# Nanobody design against a Streptomyces peptidoglycan binding-like domain-containing protein

Target sequence: MDPDGAGTLREGATGPEVTELQQRLLRIPDVYRDGATSGSYDPTLTAAVARFQLWYGIRGDETGVYGNDTRAALESRTAPVSG

Starting nanobody, numbered sequentially along the chain: QVQLVESGGGLVQAGGSLRLSCAASGNINDPYRLGWYRQTPGSQRELVATIARRRGRFAGNTNYVDSVKGRFTISGDNAKNTVYLQMSSLKPEDTAVYYCNLRVLDLEGLEIYDYWGQGTQVTVSS

This is the structural model for those sequences.
């Protein structure tokens, strides 16, 4: 379910990849303030991804879409979560 | 409505310095990024340096293009909503029109808007 490329997540996506994104975003100050680790890419998560992209100057992905540039930036700023 | 006022461009010899400023005014909701792009004829605008602003402060979330790292520094004056680009060790390759850019997230629609200044010419002679 990745019409934009391998590993891209966007509103409507579900699964453990979304949960990992949510967990990582909760570790970034002030981007996912009312966030949950639901495993569902809802409008709240879309807003948080957009806010993260603005905060760190990420311009290579669509706003609110967790693409390659956004993933690289987020992963570099967060250690892997425990499995 | 957002207004961007640029100043500080001009002609300088290679190795010299210039300081650009860009003052942002209007009702601008945090967070946003403010900074500089540059453009030569026939090319797309290239990011030079940007800095994030949130909660009334310019943060240390700076971005620079690799070719200016170590030579250019972006900083902000929180009270004036103004950023400065200190350009040092200027090279002829830095010759361009420098545009102030304000990049803001629309709170309602989750859309990014870019506002642009009119540009200021920087010319570096050898």
């Amino acid at each position: 379910m990745d019409p934009d490329g391998a590993g891209t997540l966007r509103e409507g996506a579900t699964g453990p990849e979304v949960t990992e994104l949510q967990q990582r975003l909760l570790r970034i100050p002030d981007v996912y303030r009312d966030g949950a680790t639901s495993g569902s890419y809802d409008p709240t998560l879309t807003a948080a991804v957009a806010r993260f992209q603005l905060w760190y100057g990420i311009r290579g992905d669509e706003t609110g879409v967790y693409g390659n540039d956004t993933r690289a930036a987020l992963e570099s700023r967060t250690a892997p979560v425990s499995g | 409505q957002v207004q961007l006022v640029e100043s500080g461009g001009g002609l300088v010899q290679a190795g010299g310095s210039l300081r650009l400023s860009c003052a942002a005014s209007g009702n601008i909701n945090d967070p946003y990024r403010l900074g500089w792009y540059r453009q030569t004829p026939g090319s797309q605008r290239e990011l030079v340096a940007t800095i994030a602003r949130r909660r009334g402060r310019f943060a240390g979330n700076t971005n620079y293009v690799d070719s200016v790292k170590g030579r250019f520094t972006i900083s902000g004056d929180n009270a004036k909503n103004t950023v400065y680009l200190q350009m040092s060790s200027l090279k002829p390759e830095d010759t361009a029109v420098y545009y102030c850019n304000l990049r803001v997230l629309d709170l309602e629609g989750l859309e990014i808007y870019d506002y642009w200044g009119q540009g200021t010419q920087v010319t570096v002679s050898s």

All structures and effects described here are computed predictions, not experimental measurements.

## Round 1

Is R33I/I112V predicted to strengthen, weaken or preserve binding?

Result: It weakens binding, by this estimate, so the starting design remains the parent sequence. Binder Arg33, in CDR1, hydrogen-bonds to the backbone of target Leu54 and Trp55, while CDR3 Ile112 rests against target Thr63. Isoleucine cannot make those hydrogen bonds, and valine has a shorter reach. The variant cannot be placed reliably on the target, so its contacts are unknown.

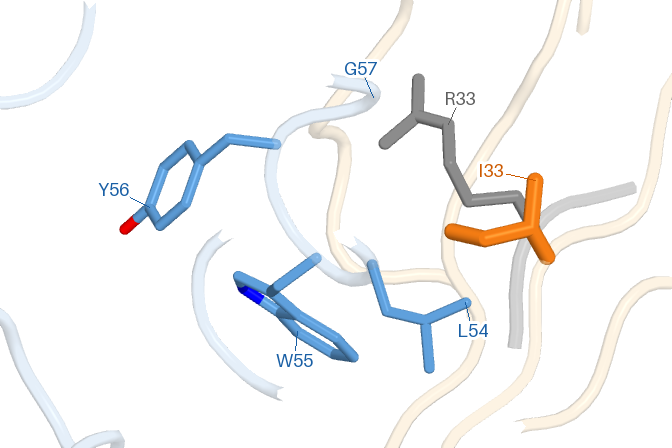
R33I beside target Leu54, Trp55, Tyr56 and Gly57, with the old side chain gray, the new one orange and target residues blue. Each close-up shows one of several predicted models, with close polar atoms joined by dashes; the text counts only contacts that most of the models share.

## Round 2

Should R33L/R55N be considered a downgrade from the parent sequence?

Result: No, it is predicted to be a lateral move and is not kept. Binder Leu33 trades arginine's hydrogen bonds for nonpolar contact with target Trp55. In CDR2, Asn55 gives up a salt bridge to target Asp30 but also removes a positive charge near target Arg33. These gains and losses may cancel.

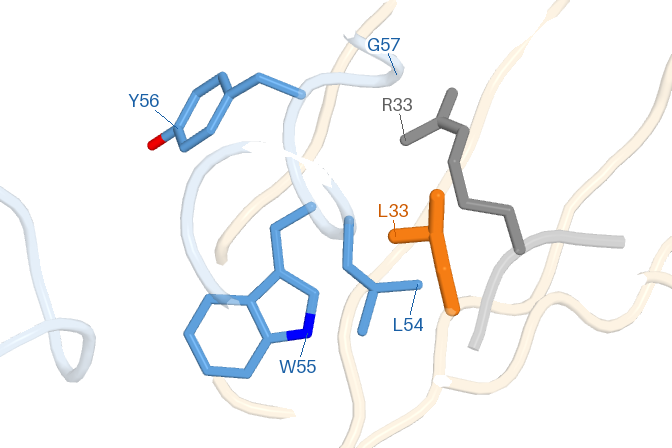
R33L with target Leu54, Trp55, Tyr56 and Gly57.

## Round 3

Can A52K/R103K/I112T/D114Y be regarded as beneficial for engaging the target?

Result: No, it is predicted to be strongly detrimental and is discarded. In the parent sequence, CDR2 Ala52 grazes target Trp55, while CDR3 Arg103 lies against target Leu54 and Arg59, Ile112 meets Thr63 and Asp114 brushes Arg59. The variant has no dependable binding geometry. A long, charged lysine may fit poorly beside the tryptophan, but any of the four edits could contribute.

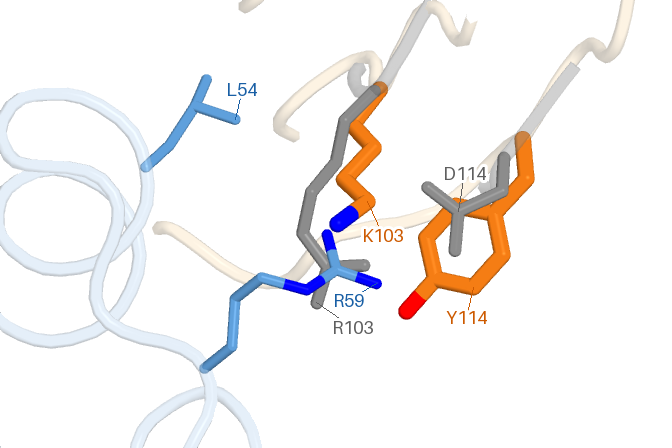
R103K and D114Y near target Leu54 and Arg59, with the variant laid onto the earlier design's pose.

## Round 4

Would swapping the parent sequence for P31V/R103I improve our hit?

Result: No, the prediction is a setback, and the parent sequence stays. CDR1 Pro31 contacts target Leu54 and Trp55, and binder Arg103 spans target Leu54 and Arg59. Isoleucine removes a like-charge pairing with Arg59 but lacks arginine's reach. No convincing complex emerges, and the two edits cannot be separated here.

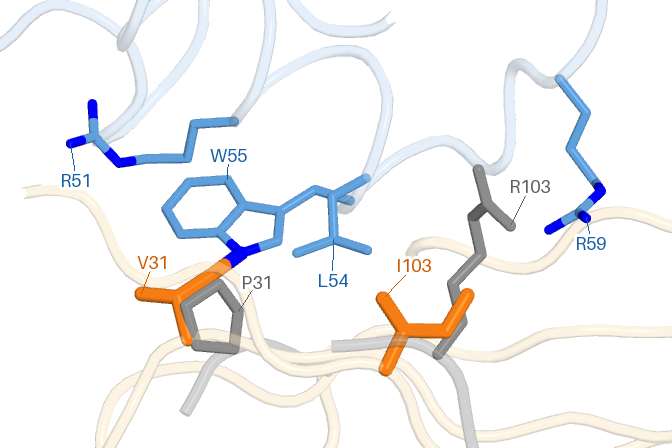
R103I and P31V with target Arg51, Leu54, Trp55 and Arg59.

## Round 5

How is predicted binding affected by P31W/R55G?

Result: It isn't, really, and neither edit is kept. The large binder Trp31 leaves target Leu54, keeps Trp55 and reaches Asp30, Val31 and Arg51. Binder Gly55 loses both the salt bridge to target Asp30 and the repulsion from target Arg33, but binder Arg54 now approaches that same arginine. The broader contact brings no net gain.

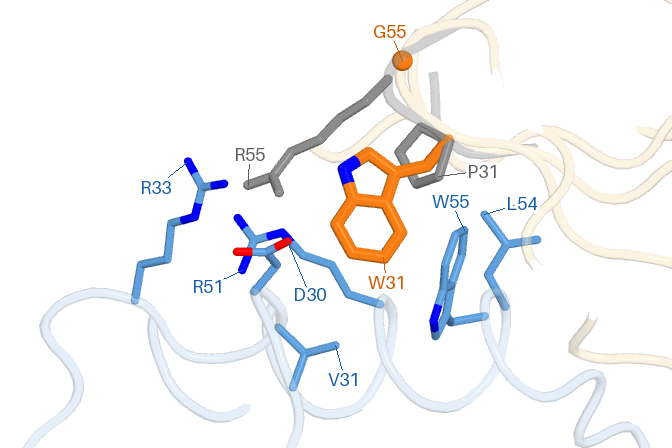
P31W and R55G with target Asp30, Val31, Arg33, Arg51, Leu54 and Trp55.

## Round 6

How does modelled binding shift, if at all, with A52L/L110Y?

Result: It shifts downward, so the parent sequence stands. Both edits add bulk, one where binder Ala52 skims target Trp55 and the other where CDR3 Leu110 meets Thr46 on a target helix. Crowding is plausible at either site, though the variant's placement is too uncertain to show it.

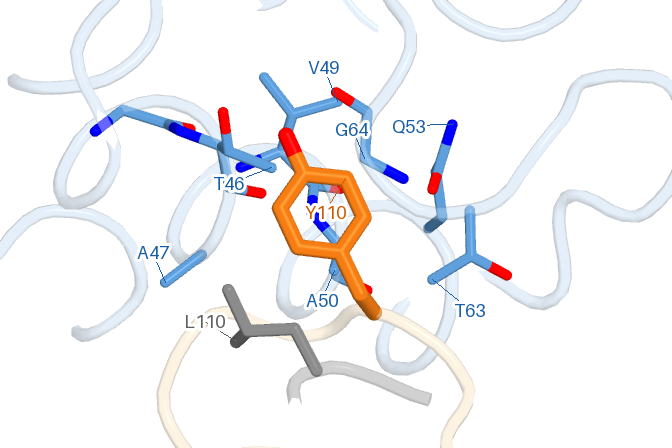
L110Y laid onto the earlier design's pose, near target Thr46, Ala47, Ala50 and Thr63.

## Round 7

By our best estimate, does A52V/R54K strengthen, weaken or preserve binding?

Result: It is predicted to weaken binding and is dropped. CDR2 Arg54 hydrogen-bonds to the backbone of target Pro29 and leans on Trp55. Lysine keeps the charge without the flat guanidinium group, while Val52 puts a branched side chain next to the same tryptophan. Either could disturb the fit, and no reliable complex is available to tell which.

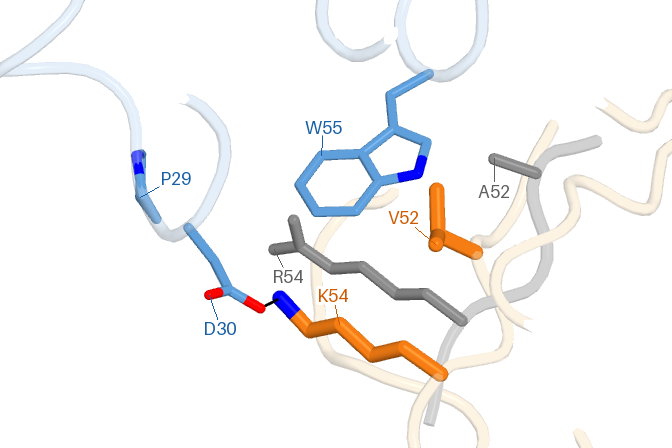
R54K and A52V with target Pro29, Asp30 and Trp55.

## Round 8

Is the R54N/R55K variant a downgrade from the parent sequence?

Result: No, it is essentially a lateral move in the model and is not adopted. Binder Asn54 still touches target Trp55 but loses the hydrogen bond to Pro29, and binder Lys55 holds no lasting contact. Elsewhere, binder Tyr32 gains a backbone hydrogen bond to target Trp55, and framework Asn61 bonds to Pro29 and Tyr56. Binder Arg33 and Tyr37 lose their bonds to target Trp55 and Arg59, respectively, which may offset those gains.

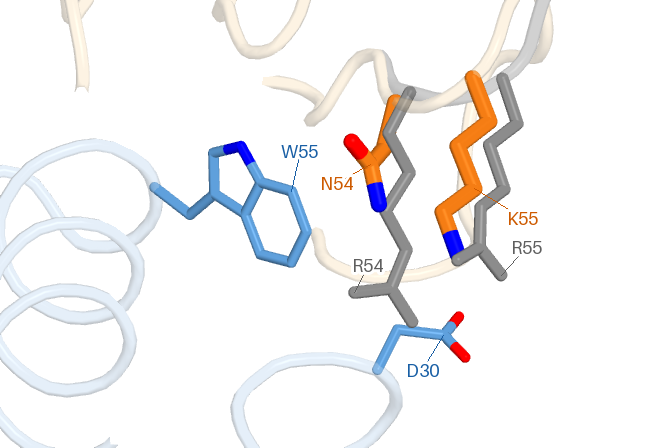
R54N and R55K near target Asp30 and Trp55, with the old binder laid onto the new pose.

## Round 9

Can R54E/I112V be regarded as beneficial for engaging the target?

Result: Yes, it is predicted to be beneficial and becomes the parent sequence. Binder Glu54 forms salt bridges with target Arg33 and Arg51 while staying against Trp55. Binder Val112 loses the contact with target Thr63. Several surrounding hydrogen bonds rearrange as they do in round 8, which brings no gain, so the new charge pairing is the likeliest explanation, although it is not tested alone.

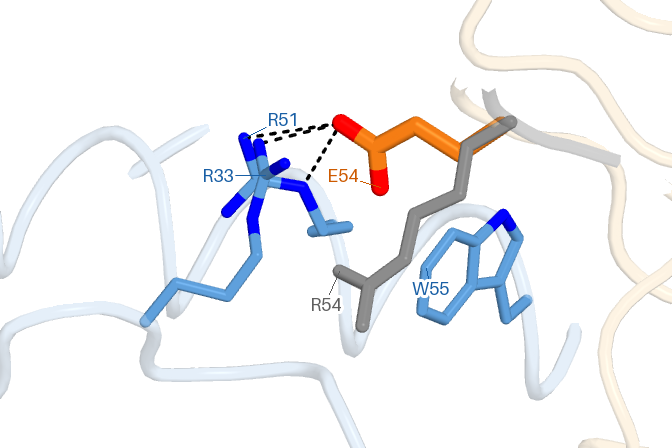
R54E with target Arg33, Arg51 and Trp55, the old binder laid onto the new pose.

## Round 10

Would replacing the parent sequence with A52D/L107R improve our hit?

Result: No, it is a large predicted setback and is rejected. Binder Ala52 now sits against target Trp55, and CDR3 Leu107 against target Ala47. Both edits put a charge into a nonpolar contact, where shedding water is costly. That may be why the variant finds no credible placement.

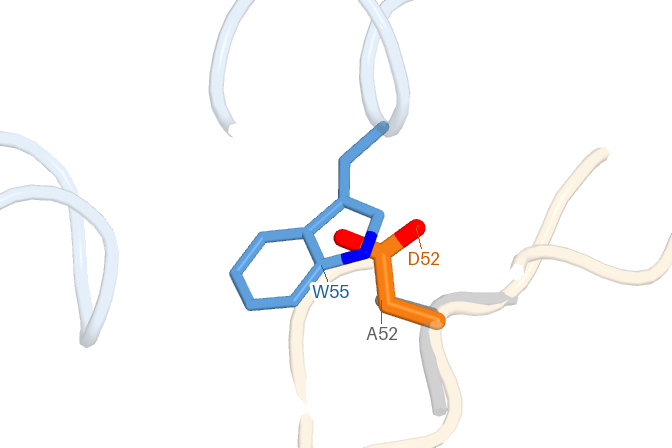
A52D beside target Trp55, with the variant laid onto the earlier design's pose.

## Round 11

What does L107F/L110Q do to predicted binding?

Result: It lowers it sharply, and both leucines stay. Binder Leu107 covers target Ala47, and Leu110 lies against target Thr46 and Thr63. Phenylalanine is larger and stiffer, while glutamine is polar. The variant's contacts cannot be trusted, but the outcome suggests that leucine's shape and nonpolar surface matter in at least one position.

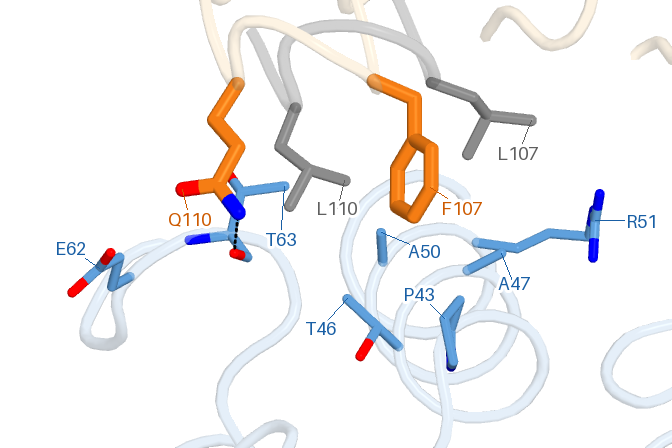
L110Q and L107F near target Thr46, Ala47, Ala50 and Thr63.

## Round 12

Which way, if at all, does modelled binding shift with P31V/Y32N/A52P/V104S?

Result: It shifts upward, and all four edits enter the parent sequence. Binder Val31 keeps target Trp55 but lets go of Leu54. Binder Asn32 retains the hydrogen bond to Trp55, which uses its backbone and so needs no tyrosine. Binder Pro52 still meets Trp55, and its compact ring may steady CDR2. Binder Ser104 loses a marginal contact with target Leu54, which binder Val112 now reaches, while binder Arg33 loses its bond to the Leu54 backbone.

These contacts do not clearly explain the gain. The presence of P31V does, however, cast more suspicion on R103I in round 4.

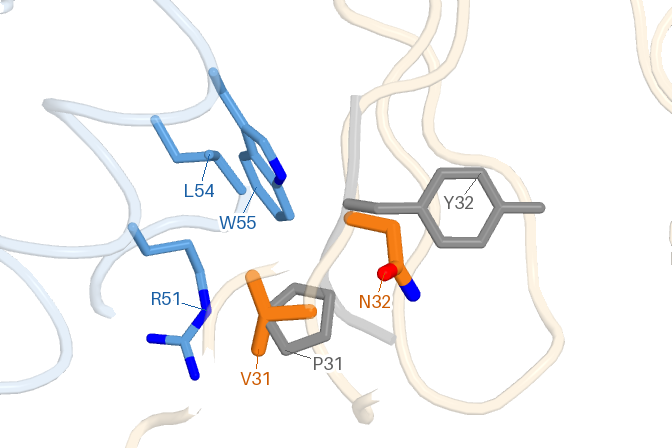
P31V and Y32N with target Arg51, Leu54 and Trp55.

## Round 13

Is N32D/R53I/R103I/V112L expected to strengthen, weaken or preserve binding?

Result: It weakens binding greatly, by this estimate, and is not carried forward. In the parent sequence, binder Asn32 bonds to target Trp55 and Arg53 grazes it, while binder Arg103 is near target Arg59 and Val112 touches Leu54. The variant yields no trustworthy complex. Replacing Arg103 again accompanies a loss, but three other edits cloud the cause.

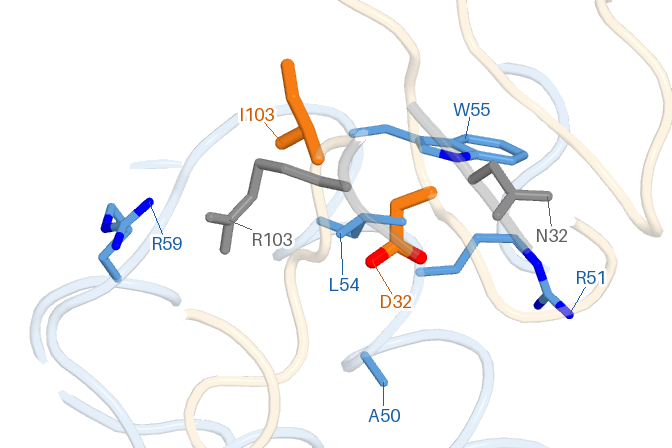
R103I and N32D laid onto the earlier design's pose, near target Ala50, Arg51, Leu54, Trp55 and Arg59.

## Round 14

Should R33L/E111R count as a downgrade from the parent sequence?

Result: No, it is a predicted upgrade and becomes the new parent sequence. Binder Arg33 only leans on target Trp55 by this stage, whereas Leu33 contacts both Leu54 and Trp55. Binder Arg103 also regains target Leu54. CDR3 position 111 has no persistent contact before or after, though its charge reversal could act indirectly. Leucine may help here, unlike in round 2, because arginine's hydrogen bonds are already gone.

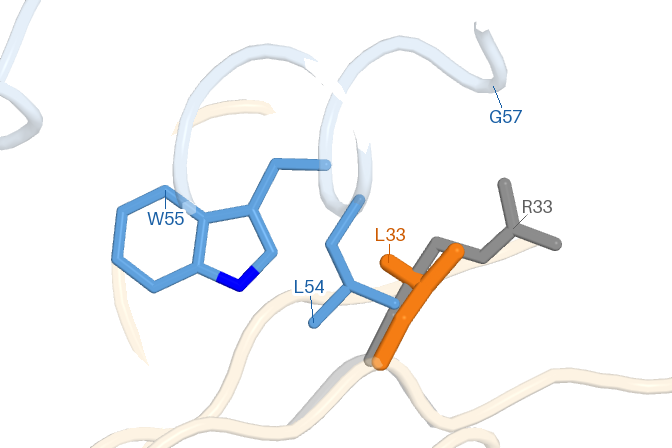
R33L with target Leu54, Trp55 and Gly57.

## Round 15

Can P52F/R103Q be regarded as beneficial for engaging the target?

Result: No, it is predicted to be detrimental and is set aside. Binder Phe52 touches target Trp55, as proline does. Binder Gln103 replaces the like-charge pairing with a hydrogen bond to target Arg59, but no longer lies against Leu54. The lost contact, or the extra bulk at binder position 52, may outweigh the new bond.

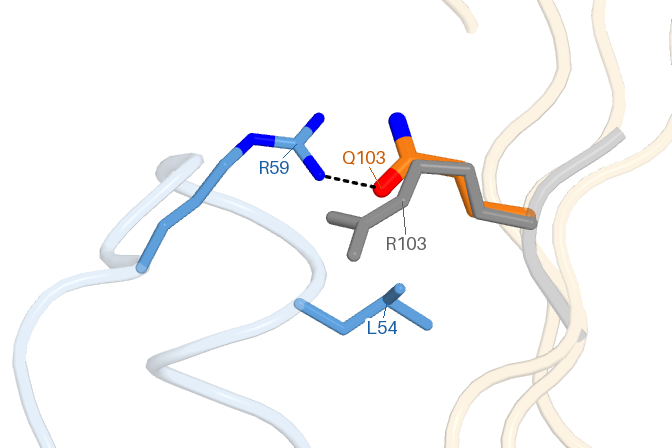
R103Q with target Leu54 and Arg59.

## Round 16

Would exchanging the parent sequence for L34M/E54L improve our hit?

Result: No, it is a setback in the model, and the parent sequence is retained. CDR1 position 34 has no stable target contact with either side chain. Binder Leu54 keeps the contact with target Trp55 but cannot form glutamate's salt bridges to target Arg33 and Arg51. This supports the inference from round 9 that the negative charge matters.

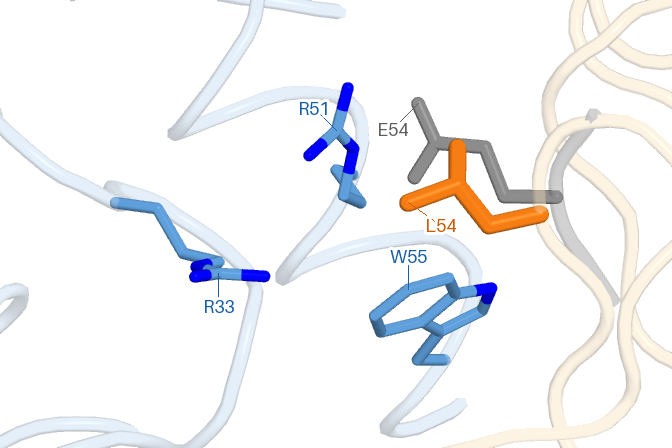
E54L with target Arg33, Arg51 and Trp55.

## Round 17

How does predicted binding respond to L33M/L110N?

Result: Very negatively, so neither edit is kept. Binder Leu33 nestles against target Leu54 and Trp55, and Leu110 against target Thr46 and Thr63. Methionine is nonpolar but more flexible, while asparagine is polar. The variant cannot be positioned with confidence. Its resemblance to round 11 hints that binder position 110 dislikes an amide, without clearing Met33.

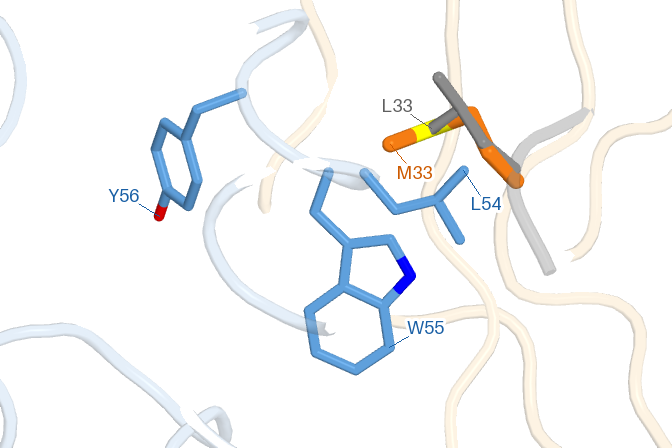
L33M near target Leu54, Trp55 and Tyr56, with the variant laid onto the earlier design's pose.

## Round 18

Does modelled binding shift with R55D/D114E, and if so, how?

Result: It doesn't shift appreciably, and the parent sequence stays. Binder Asp55 removes a positive charge near target Arg33 but gains no steady partner. Binder Glu114, one carbon longer than aspartate, turns a glancing contact with target Arg59 into a salt bridge. Both changes look favorable, so the contacts do not explain the flat outcome.

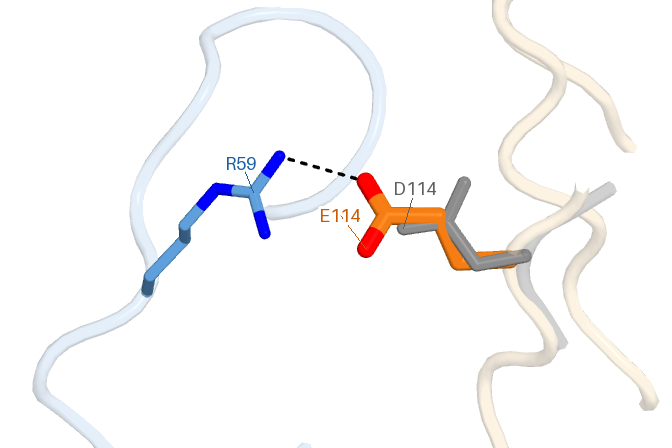
D114E with target Arg59.

## The final design

The best design is the round 14 variant, P31V/Y32N/R33L/A52P/R54E/V104S/E111R/I112V. It is predicted to bind far better than the starting nanobody, with moderate confidence in the modelled interface.

Final sequence: QVQLVESGGGLVQAGGSLRLSCAASGNINDVNLLGWYRQTPGSQRELVATIPRERGRFAGNTNYVDSVKGRFTISGDNAKNTVYLQMSSLKPEDTAVYYCNLRSLDLEGLRVYDYWGQGTQVTVSS

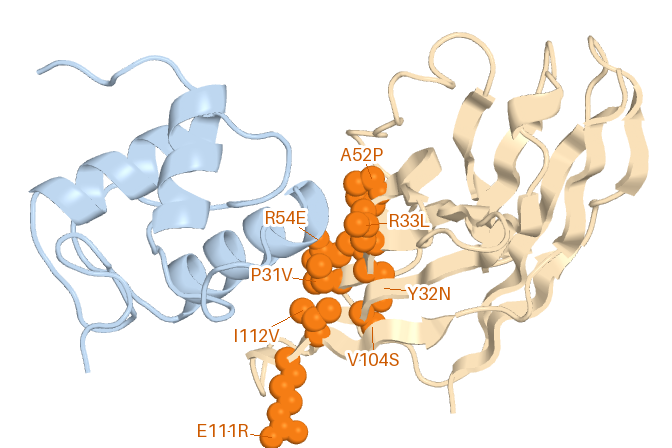
The whole final complex, with the target pale blue, the binder pale orange and the side chains that differ from the start as orange spheres.

## What this target wants

The predictions favor compact, nonpolar side chains around the target's helical Leu54 and Trp55. Binder Val31, Leu33 and Pro52 supply these, helped by Val112 and a backbone hydrogen bond from Asn32, while binder Asn61 bonds to neighboring target Tyr56. The clearest charge preference is for glutamate at binder position 54, where it pairs with target Arg33 and Arg51.

In CDR3, the predictions favor keeping the long Arg103 against target Leu54, despite the like charge of Arg59. They also favor Leu107 and Leu110, which join Leu105 along target Thr46, Ala47, Ala50 and Thr63. Binder position 55 appears tolerant, and a salt bridge from position 114 brings no evident gain.

The edits to avoid are charged, branched or bulky residues at binder position 52, replacements for Arg103, and polar or aromatic residues at 107 and 110. Because edits always come in combination, these preferences are inferred from recurring patterns in the predictions.